Engineer: What surface does this minibinder cover on its target, a GreA/GreB family elongation factor from Chthoniobacter?

The target sequence is: MSKAFTRESDDSGEEAALSRASTLPSGARNRMTVDGAERLQKELAVLADQKAQLEETGEGEISRDELRRVTSRMQALSQRLADAEVIAISESRGDEVRFGMFVTIRDAGGVEDEYRIVGVDEVDLEAGWISWLSPLAQAIVGRKIGDVVQFQAPAGEKKLHIVAVRPPS

The 78-residue starting binder is: DSEEEIRKLRALLQFLFPGGISEEEVERALERYRRRRRRRRISRRFRRAVRKMARLVGIDVDDDDAINVTYDIYASLR

Co-folded model of the target and the binder:
């Protein structure tokens, strides 16, 4: 089964807005890292250049469709950035787990992995960047290097050791 | 496809995507996955990431179904 290919046979374009709305609970703060906000601003700048170029040179239905798409994307990103609470990391608490920090955790089996606590728009499972709203993040925020944290996972209680904490470079 | 596997998948998804993933969304993702004629090729890096997260919650996710559904939901957040 894992060798079967699924490439572009799915039409997933119409689900983007739904998925984002489904990951931020009503009333929740939309926290964002400084580098996350910088990435959004950069994307907005690229889109603004694309929009200007389409407006100056583009004609016809394909160009109008692309202009609509770029404009809609820009509106969505602008709104997300406007709603964002950008959180900077203070150097004064370098041993405490806080939003935006990288955290090294050791499980009961001695396996160590690094995670980063980020906003919902910044989740990256391959990089180990988890939402600040996740059960793991909620269990470890405020803890310090050397702490042993117990949290109730769906499959049972887990014991985790906070091994290291570091800010983003 | 057992009831236990669905329960494990829901628990993993709630762990990965807190506050947003409804039972209805899980059901839709499962249905979409089951209807797919060709399986999506999922990178080793993504598989490793999902396994890493699942270990923290005590779930064994060497099942292609769980990884594929997780990827579908993850991709839709982008």
């Amino acid at each position: 089964m894992s060798k079967a290919f699924t490439r572009e046979s799915d039409d997933s374009g119409e689900e983007a807005a739904l998925s984002r709305a489904s990951t931020l609970p009503s009333g929740a703060r939309n926290r964002m890292t400084v580098d996350g906000a910088e990435r959004l601003q950069k994307e907005l700048a690229v889109l603004a250049d694309q929009k200007a170029q389409l407006e100056e040179t583009g004609e016809g239905e394909i160009s109008r469709d692309e202009l609509r798409r770029v404009t809609s994307r820009m509106q969505a990103l602008s709104q997300r950035l406007a709603d964002a609470e950008v959180i900077a990391i203070s150097e004064s608490r370098g041993d405490e787990v806080r939003f935006g920090m990288f955290v090294t955790i050791r499980d009961a089996g001695g396996v160590e992995d690094e995670y980063r606590i980020v906003g919902v728009d910044e989740v990256d499972l391959e990089a180990g960047w988890i939402s600040w709203l996740s059960p793991l993040a909620q269990a470890i925020v405020g803890r310090k290097i050397g702490d042993v944290v117990q949290f109730q996972a769906p499959a049972g209680e887990k014991k985790l050791h906070i091994v290291a904490v570091r800010p983003p470079s | 496809d057992s009831e236990e596997e669905i329960r494990k998948l829901r628990a993993l998804l709630q762990f990965l995507f807190p506050g947003g993933i409804s039972e209805e969304e899980v059901e839709r993702a499962l249905e979409r996955y089951r209807r797919r004629r060709r399986r999506r090729r999922i990178s080793r890096r993504f598989r490793r990431a999902v396994r890493k997260m699942a270990r923290l919650v005590g779930i064994d996710v060497d099942d292609d179904d769980a990884i594929n559904v997780t990827y579908d939901i993850y991709a839709s957040l982008r």

Analyst: It covers a largely hydrophobic patch that includes target Tyr115, Leu125, Pro135, Leu136 and Phe151, bordered by acidic residues such as Asp113 and Glu126. All structures and outcomes here are computed rather than measured, and each effect comes from comparing predicted interfaces. Each candidate is judged against the parent, the best design so far.

Engineer: Would R45E leave the binder binding any differently from the parent?

Analyst: No, essentially no differently in the prediction. Binder Arg45, in helix 3, forms a salt bridge with target Glu126. Glutamate loses that pairing but still rests against Glu126, so the bridge seems to contribute little. Arg45 stays.

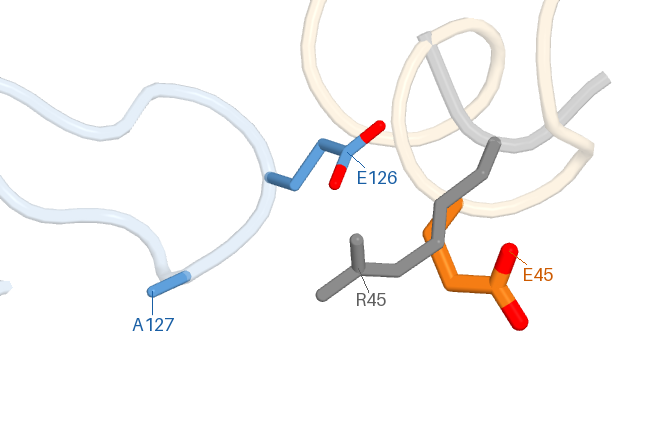
R45E is shown with target Glu126 and Ala127, with the old side chain gray, the new one orange and target residues blue. The close-ups each come from a single predicted structure, whose polar contacts are dashed; the discussion ignores those that don't recur across predictions.

Engineer: Does R38L make this a weaker binder?

Analyst: No, predicted binding is unchanged. Neither side chain at this loop position holds a target contact. The pose shifts, trading the hydrogen bond from binder Ser43 to target Glu126 for bonds to target Thr23 and Asp124. The substitution is set aside.

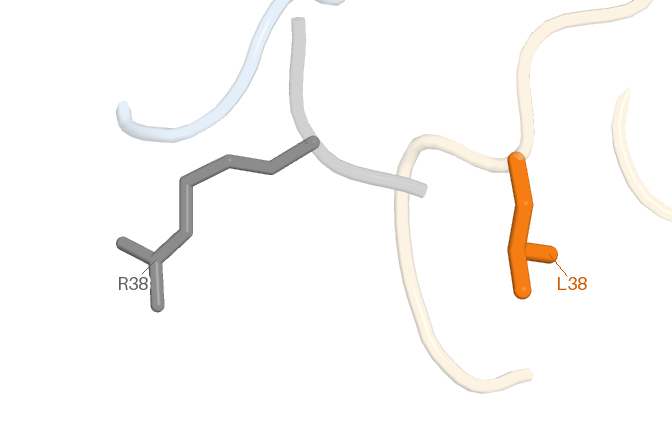
R38L is shown with the old binder laid onto the new pose and no target residue close enough to draw.

Engineer: Explain what R39G does to binding.

Analyst: It leaves modelled binding unchanged. Binder Arg39 sits in the same loop with no lasting hold on the target, and glycine has none either. The parent stands.

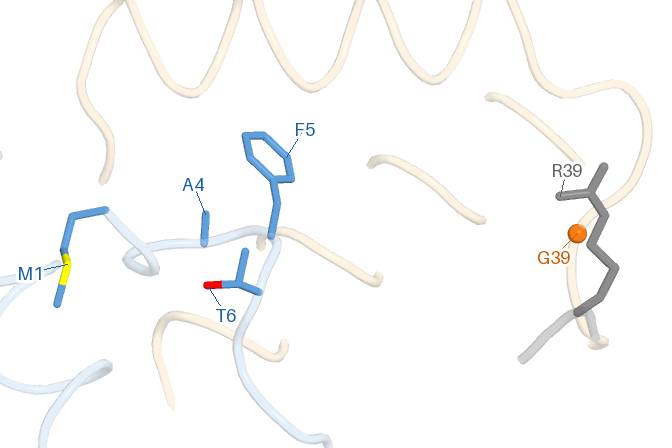
R39G is shown with target Met1, Ala4, Phe5 and Thr6.

Engineer: Does the binder bind better with R38N and R41N together?

Analyst: No, it is predicted to bind about the same. Neither loop position engages the target steadily, as arginine or as asparagine, which suggests these charges matter little. Neither substitution is kept.

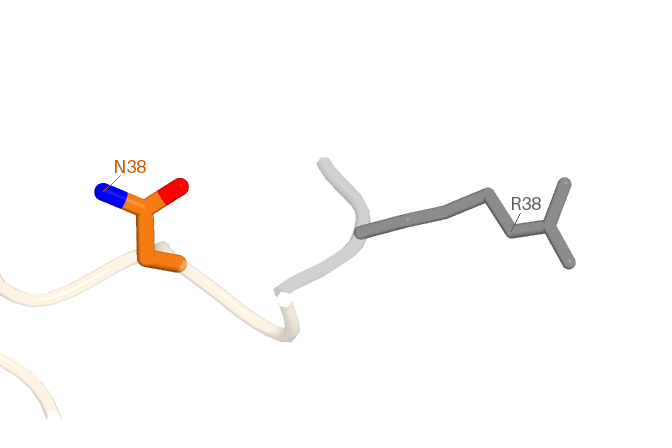
R38N is shown with the old binder laid onto the new pose and no target residue within drawing range.

Engineer: Is binding diminished in the Y74H candidate?

Analyst: No, predicted binding is enhanced, and this becomes the parent. Both rings, on binder helix 4, lie against target Leu125. With histidine the pose shifts and binder Arg78 gains a salt bridge to target Asp124, while binder Ala11 leaves target Pro154 and binder Val57 leaves target Ala153. The smaller ring may let the helix settle more favorably.

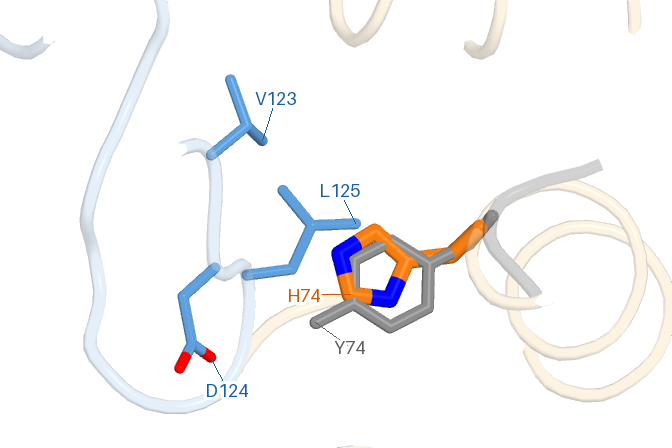
Y74H is shown with target Val123, Asp124 and Leu125.

Engineer: Would F15I with L77F make any difference to binding?

Analyst: Yes, the candidate is predicted to bind more weakly and is dropped. Binder Phe15, in helix 1, nestles among target Pro135, Leu136, Phe151 and Pro154, whereas isoleucine reaches only Pro154. Binder position 77 moves from target Thr23 to Arg20, and the shifted pose breaks the backbone hydrogen bond between binder Val57 and target Ala155. Losing the broad ring at 15 is a plausible cause, but the two substitutions cannot be separated.

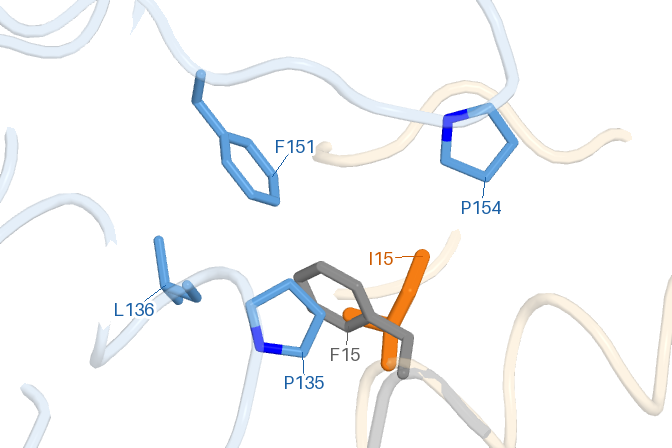
F15I is shown with target Pro135, Leu136, Phe151 and Pro154.

Engineer: Does G20Q weaken the binder?

Analyst: No, computed binding is unchanged. Binder Gly20, in a loop, has no steady partner here. Glutamine touches target Val120 and Val123 and hydrogen-bonds to the Val120 backbone, but the pose shifts and binder Leu77 leaves target Thr23. Gains and losses may cancel, and glycine stays.

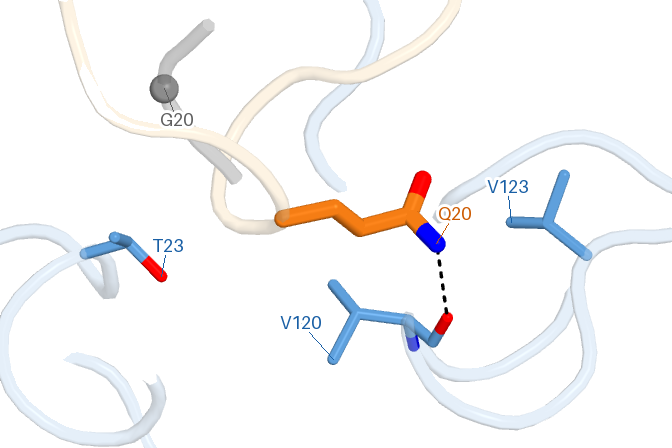
G20Q is shown with target Thr23, Val120 and Val123, with the old binder laid onto the new pose.

Engineer: Explain what H74I does to binding.

Analyst: It impairs predicted binding, so binder His74 stays. Isoleucine still meets target Leu125, but the salt bridge from binder Arg78 to target Asp124 disappears, despite some new packing elsewhere. Hydrophobic contact alone appears insufficient at this position.

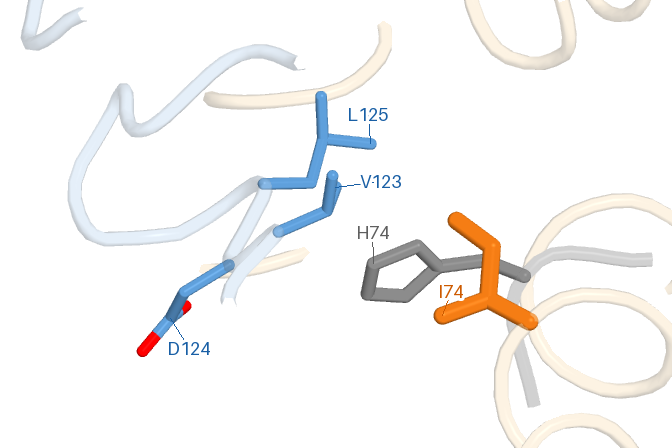
H74I is shown with target Val123, Asp124 and Leu125.

Engineer: Does the binder bind better with A49F and A75M?

Analyst: Yes, better in the prediction, and both are carried forward. Binder Ala49, in helix 3, only grazes target Leu125 and Glu126, while phenylalanine reaches target Tyr115, Leu125, Gly128 and Ile130. Binder position 75, in helix 4, has no stable contact either way. The ring filling a hydrophobic space is the likelier explanation, though it is not tested alone. The gain comes despite losses that include binder Arg78's salt bridge.

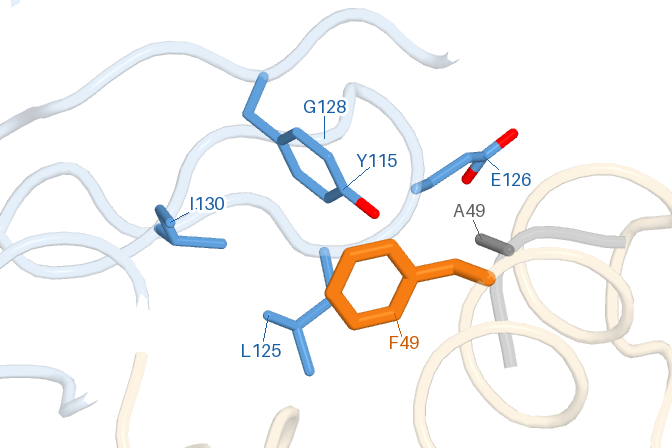
A49F is shown with target Tyr115, Leu125, Glu126, Gly128 and Ile130.

Engineer: Is binding diminished with L77D?

Analyst: Yes, modelled binding is diminished. Binder Leu77, near the end of helix 4, leans on target Ser19 and Thr23, and aspartate keeps neither contact. A new salt bridge from binder Glu25 to target Arg20 apparently cannot replace that packing. Leucine is retained.

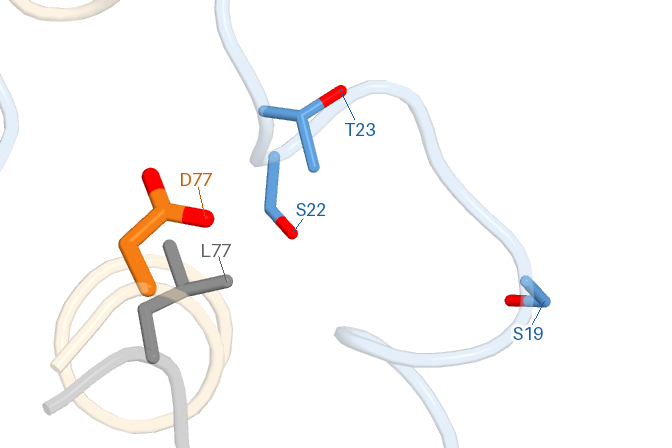
L77D is shown with target Ser19, Ser22 and Thr23.

Engineer: Would the M53Q candidate bind any differently from the parent?

Analyst: Yes, it is predicted to bind more strongly and becomes the parent. Binder Met53, in helix 3, only brushes target Tyr115 and Leu136, whereas glutamine hydrogen-bonds to Tyr115. An amide probably suits the tyrosine's hydroxyl better than a loosely fitting methionine does. Elsewhere, binder Phe17 gains contact with target Thr23, and binder Glu25 and Leu77 with target Leu18.

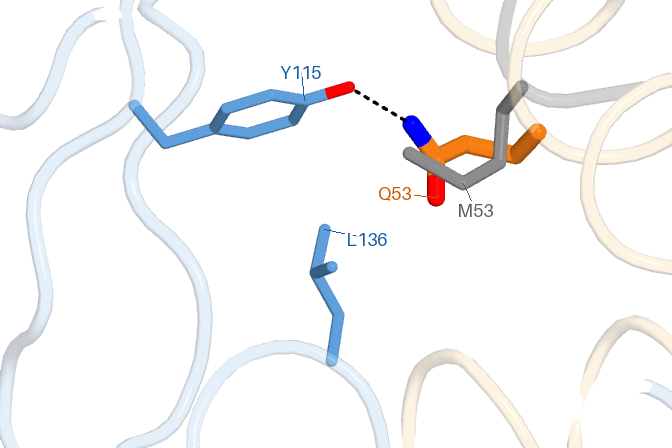
M53Q is shown with target Tyr115 and Leu136.

Engineer: Does G20Q make this parent a weaker binder?

Analyst: Yes, far weaker by prediction, and it is rejected. Binder Gly20 now makes a backbone hydrogen bond with target Ser22. With glutamine no reliable bound arrangement emerges, so there are no new contacts to interpret. The loop may now accommodate a side chain less readily than in the earlier parent, where this substitution is neutral.

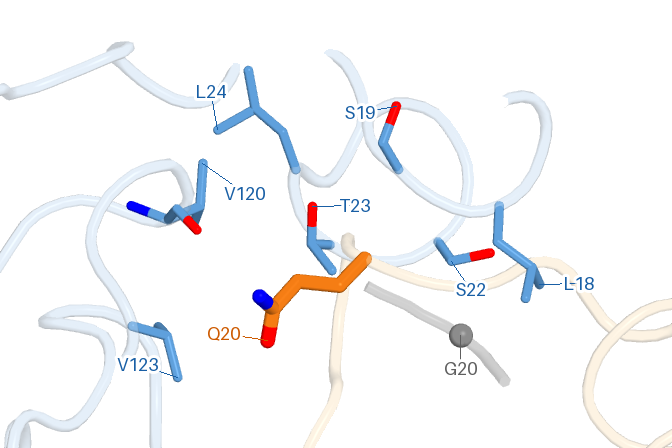
G20Q is shown laid onto the earlier design's pose, with target residues including Ser22, Thr23, Val120 and Val123.

Engineer: Explain what S76R does to binding.

Analyst: It leaves expected binding unchanged. Binder Ser76, in helix 4, scarcely reaches target Leu18. Arginine lies against it but brings a positive charge near target Arg7, and binder Phe17 loses target Thr23. These effects may offset one another, and serine stays.

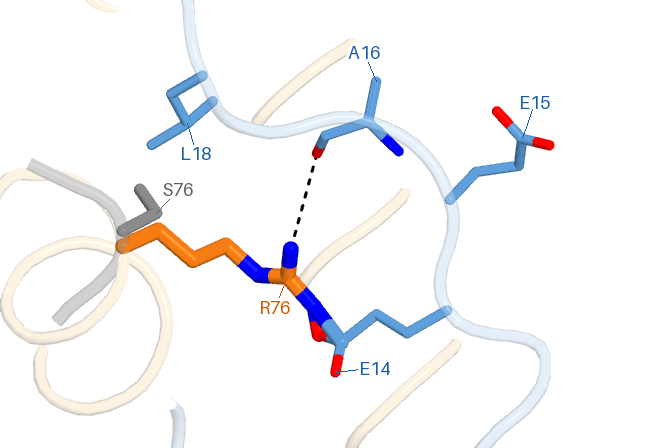
S76R is shown with target Glu14, Glu15, Ala16 and Leu18.

Engineer: Does the binder do better with R41K and R78E?

Analyst: No, predicted binding is far worse, and both are discarded. Binder Arg41 has a glancing contact with target Glu8 that lysine lacks. Binder Arg78, the last residue, skims target Arg73, Arg80, Val123 and Asp124, while glutamate only grazes target Ala16. The pose shifts and binder Gly20 loses its bond to target Ser22. Reversing a charge near Asp124 could be responsible, but neither substitution is isolated.

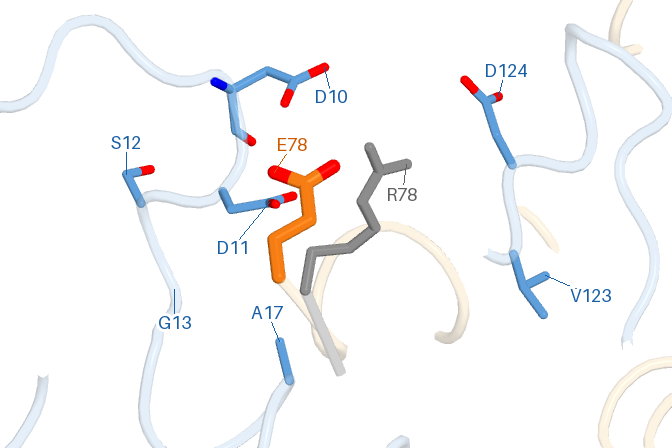
R78E is shown with target residues including Asp10, Asp11, Val123 and Asp124.

Engineer: Is binding diminished in the F46L candidate?

Analyst: Yes, greatly diminished in the prediction. Binder Phe46, in helix 3, spans target Leu125 and Glu126, and leucine keeps only Leu125. The pose moves, and binder Gly20 and His74 lose their hydrogen bonds to the target backbone. The ring seems to position the wider interface, and it stays.

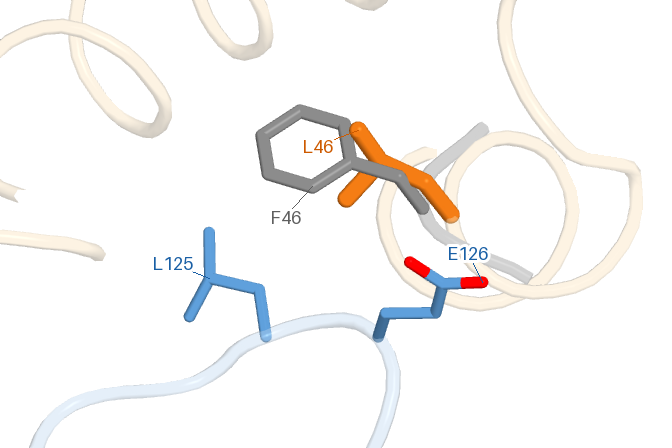
F46L is shown with target Leu125 and Glu126.

Engineer: Would G20Q and S76R together change how well it binds?

Analyst: No, computed binding is essentially the same, and the parent stands. In a shifted pose, binder Gln20 gives up the backbone bond to target Ser22 and rests on target Val120, while binder Arg76 meets target Glu15. Since G20Q alone does far worse on this parent, Arg76 may support another pose that tolerates glutamine. The separate effects do not simply add.

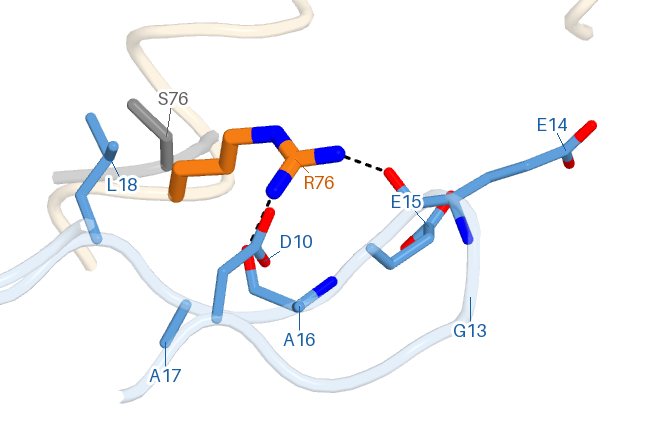
S76R is shown with target residues including Glu14, Glu15 and Leu18.

Engineer: Explain what P18L does to binding.

Analyst: It severely impairs predicted binding. Binder Pro18, in the loop after helix 1, sits against target Leu133 and Ser134, and the leucine candidate cannot be placed on the target with confidence. Proline restricts the backbone, so it may shape this loop as well as provide contact. It is retained.

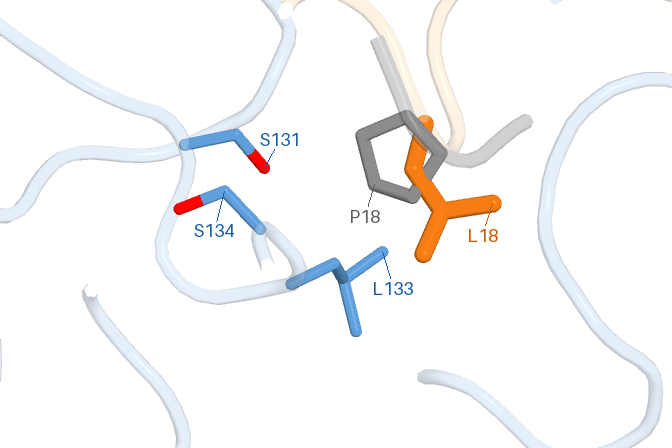
P18L is shown with target Ser131, Leu133 and Ser134.

Engineer: Does the binder bind better with H74F?

Analyst: No, far worse in the prediction, so histidine stays. Both rings contact target Val123, Asp124 and Leu125, but in this parent binder His74 also hydrogen-bonds to the Leu125 backbone, which a phenyl ring cannot do. The pose shifts, and salt bridges from binder Arg48 to target Asp113 and from binder Lys52 to target Asp107 are lost. With tyrosine and isoleucine also behind histidine, a compact polar ring seems to fit best.

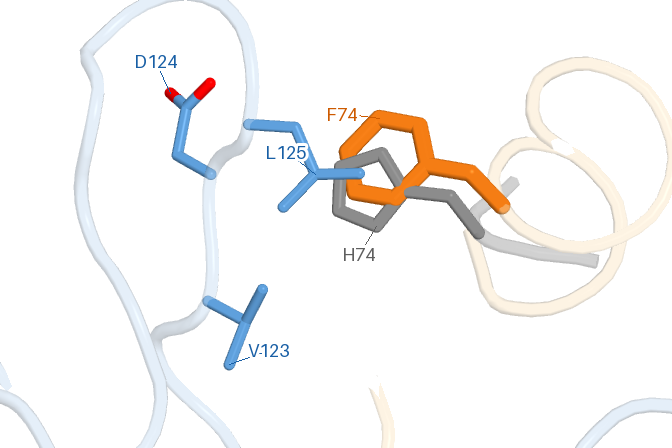
H74F is shown with target Val123, Asp124 and Leu125.

Engineer: Which design is best overall?

Analyst: The one carrying Y74H, A49F, A75M and M53Q. It is predicted to bind far better than the start, with a confidently modelled interface.

Its sequence is: DSEEEIRKLRALLQFLFPGGISEEEVERALERYRRRRRRRRISRRFRRFVRKQARLVGIDVDDDDAINVTYDIHMSLR

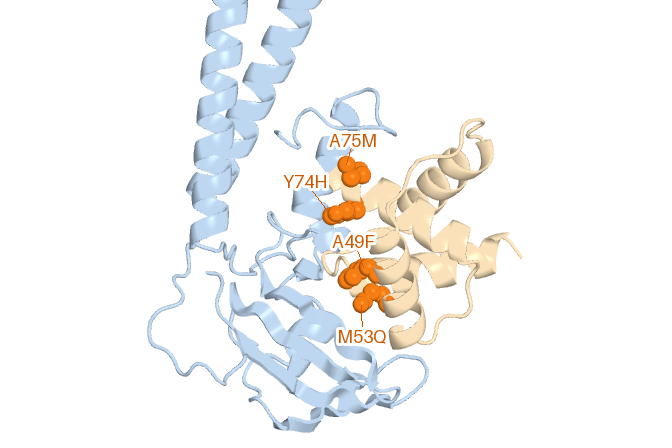
The whole final complex is shown with the target pale blue, the binder pale orange and the side chains that differ from the start as orange spheres.

Engineer: What does this target want from a binder?

Analyst: The predictions favor surrounding target Leu125 with rings: phenylalanine at binder position 46, probably another at 49, and a histidine at 74 that can bond to the backbone. They favor glutamine at binder 53 as a partner for target Tyr115, proline at binder 18 against target Leu133 and Ser134, and leucine at binder 77 against target Leu18 and Thr23. Binder Phe15 is probably worth keeping over target Pro135 and Phe151, and glycine is the safest choice at binder 20. Around the rim, binder Arg32, Arg48 and Lys52 pair with acidic target residues, though their value is untested.

They disfavor leucine at binder 18 or 46, purely hydrophobic side chains at 74, aspartate at 77 and possibly a negative charge at 78. The substitutions tried at binder 38, 39 and 45 gain nothing. An added contact does not guarantee better predicted binding, and a substitution tolerated in one parent needs checking again in the next.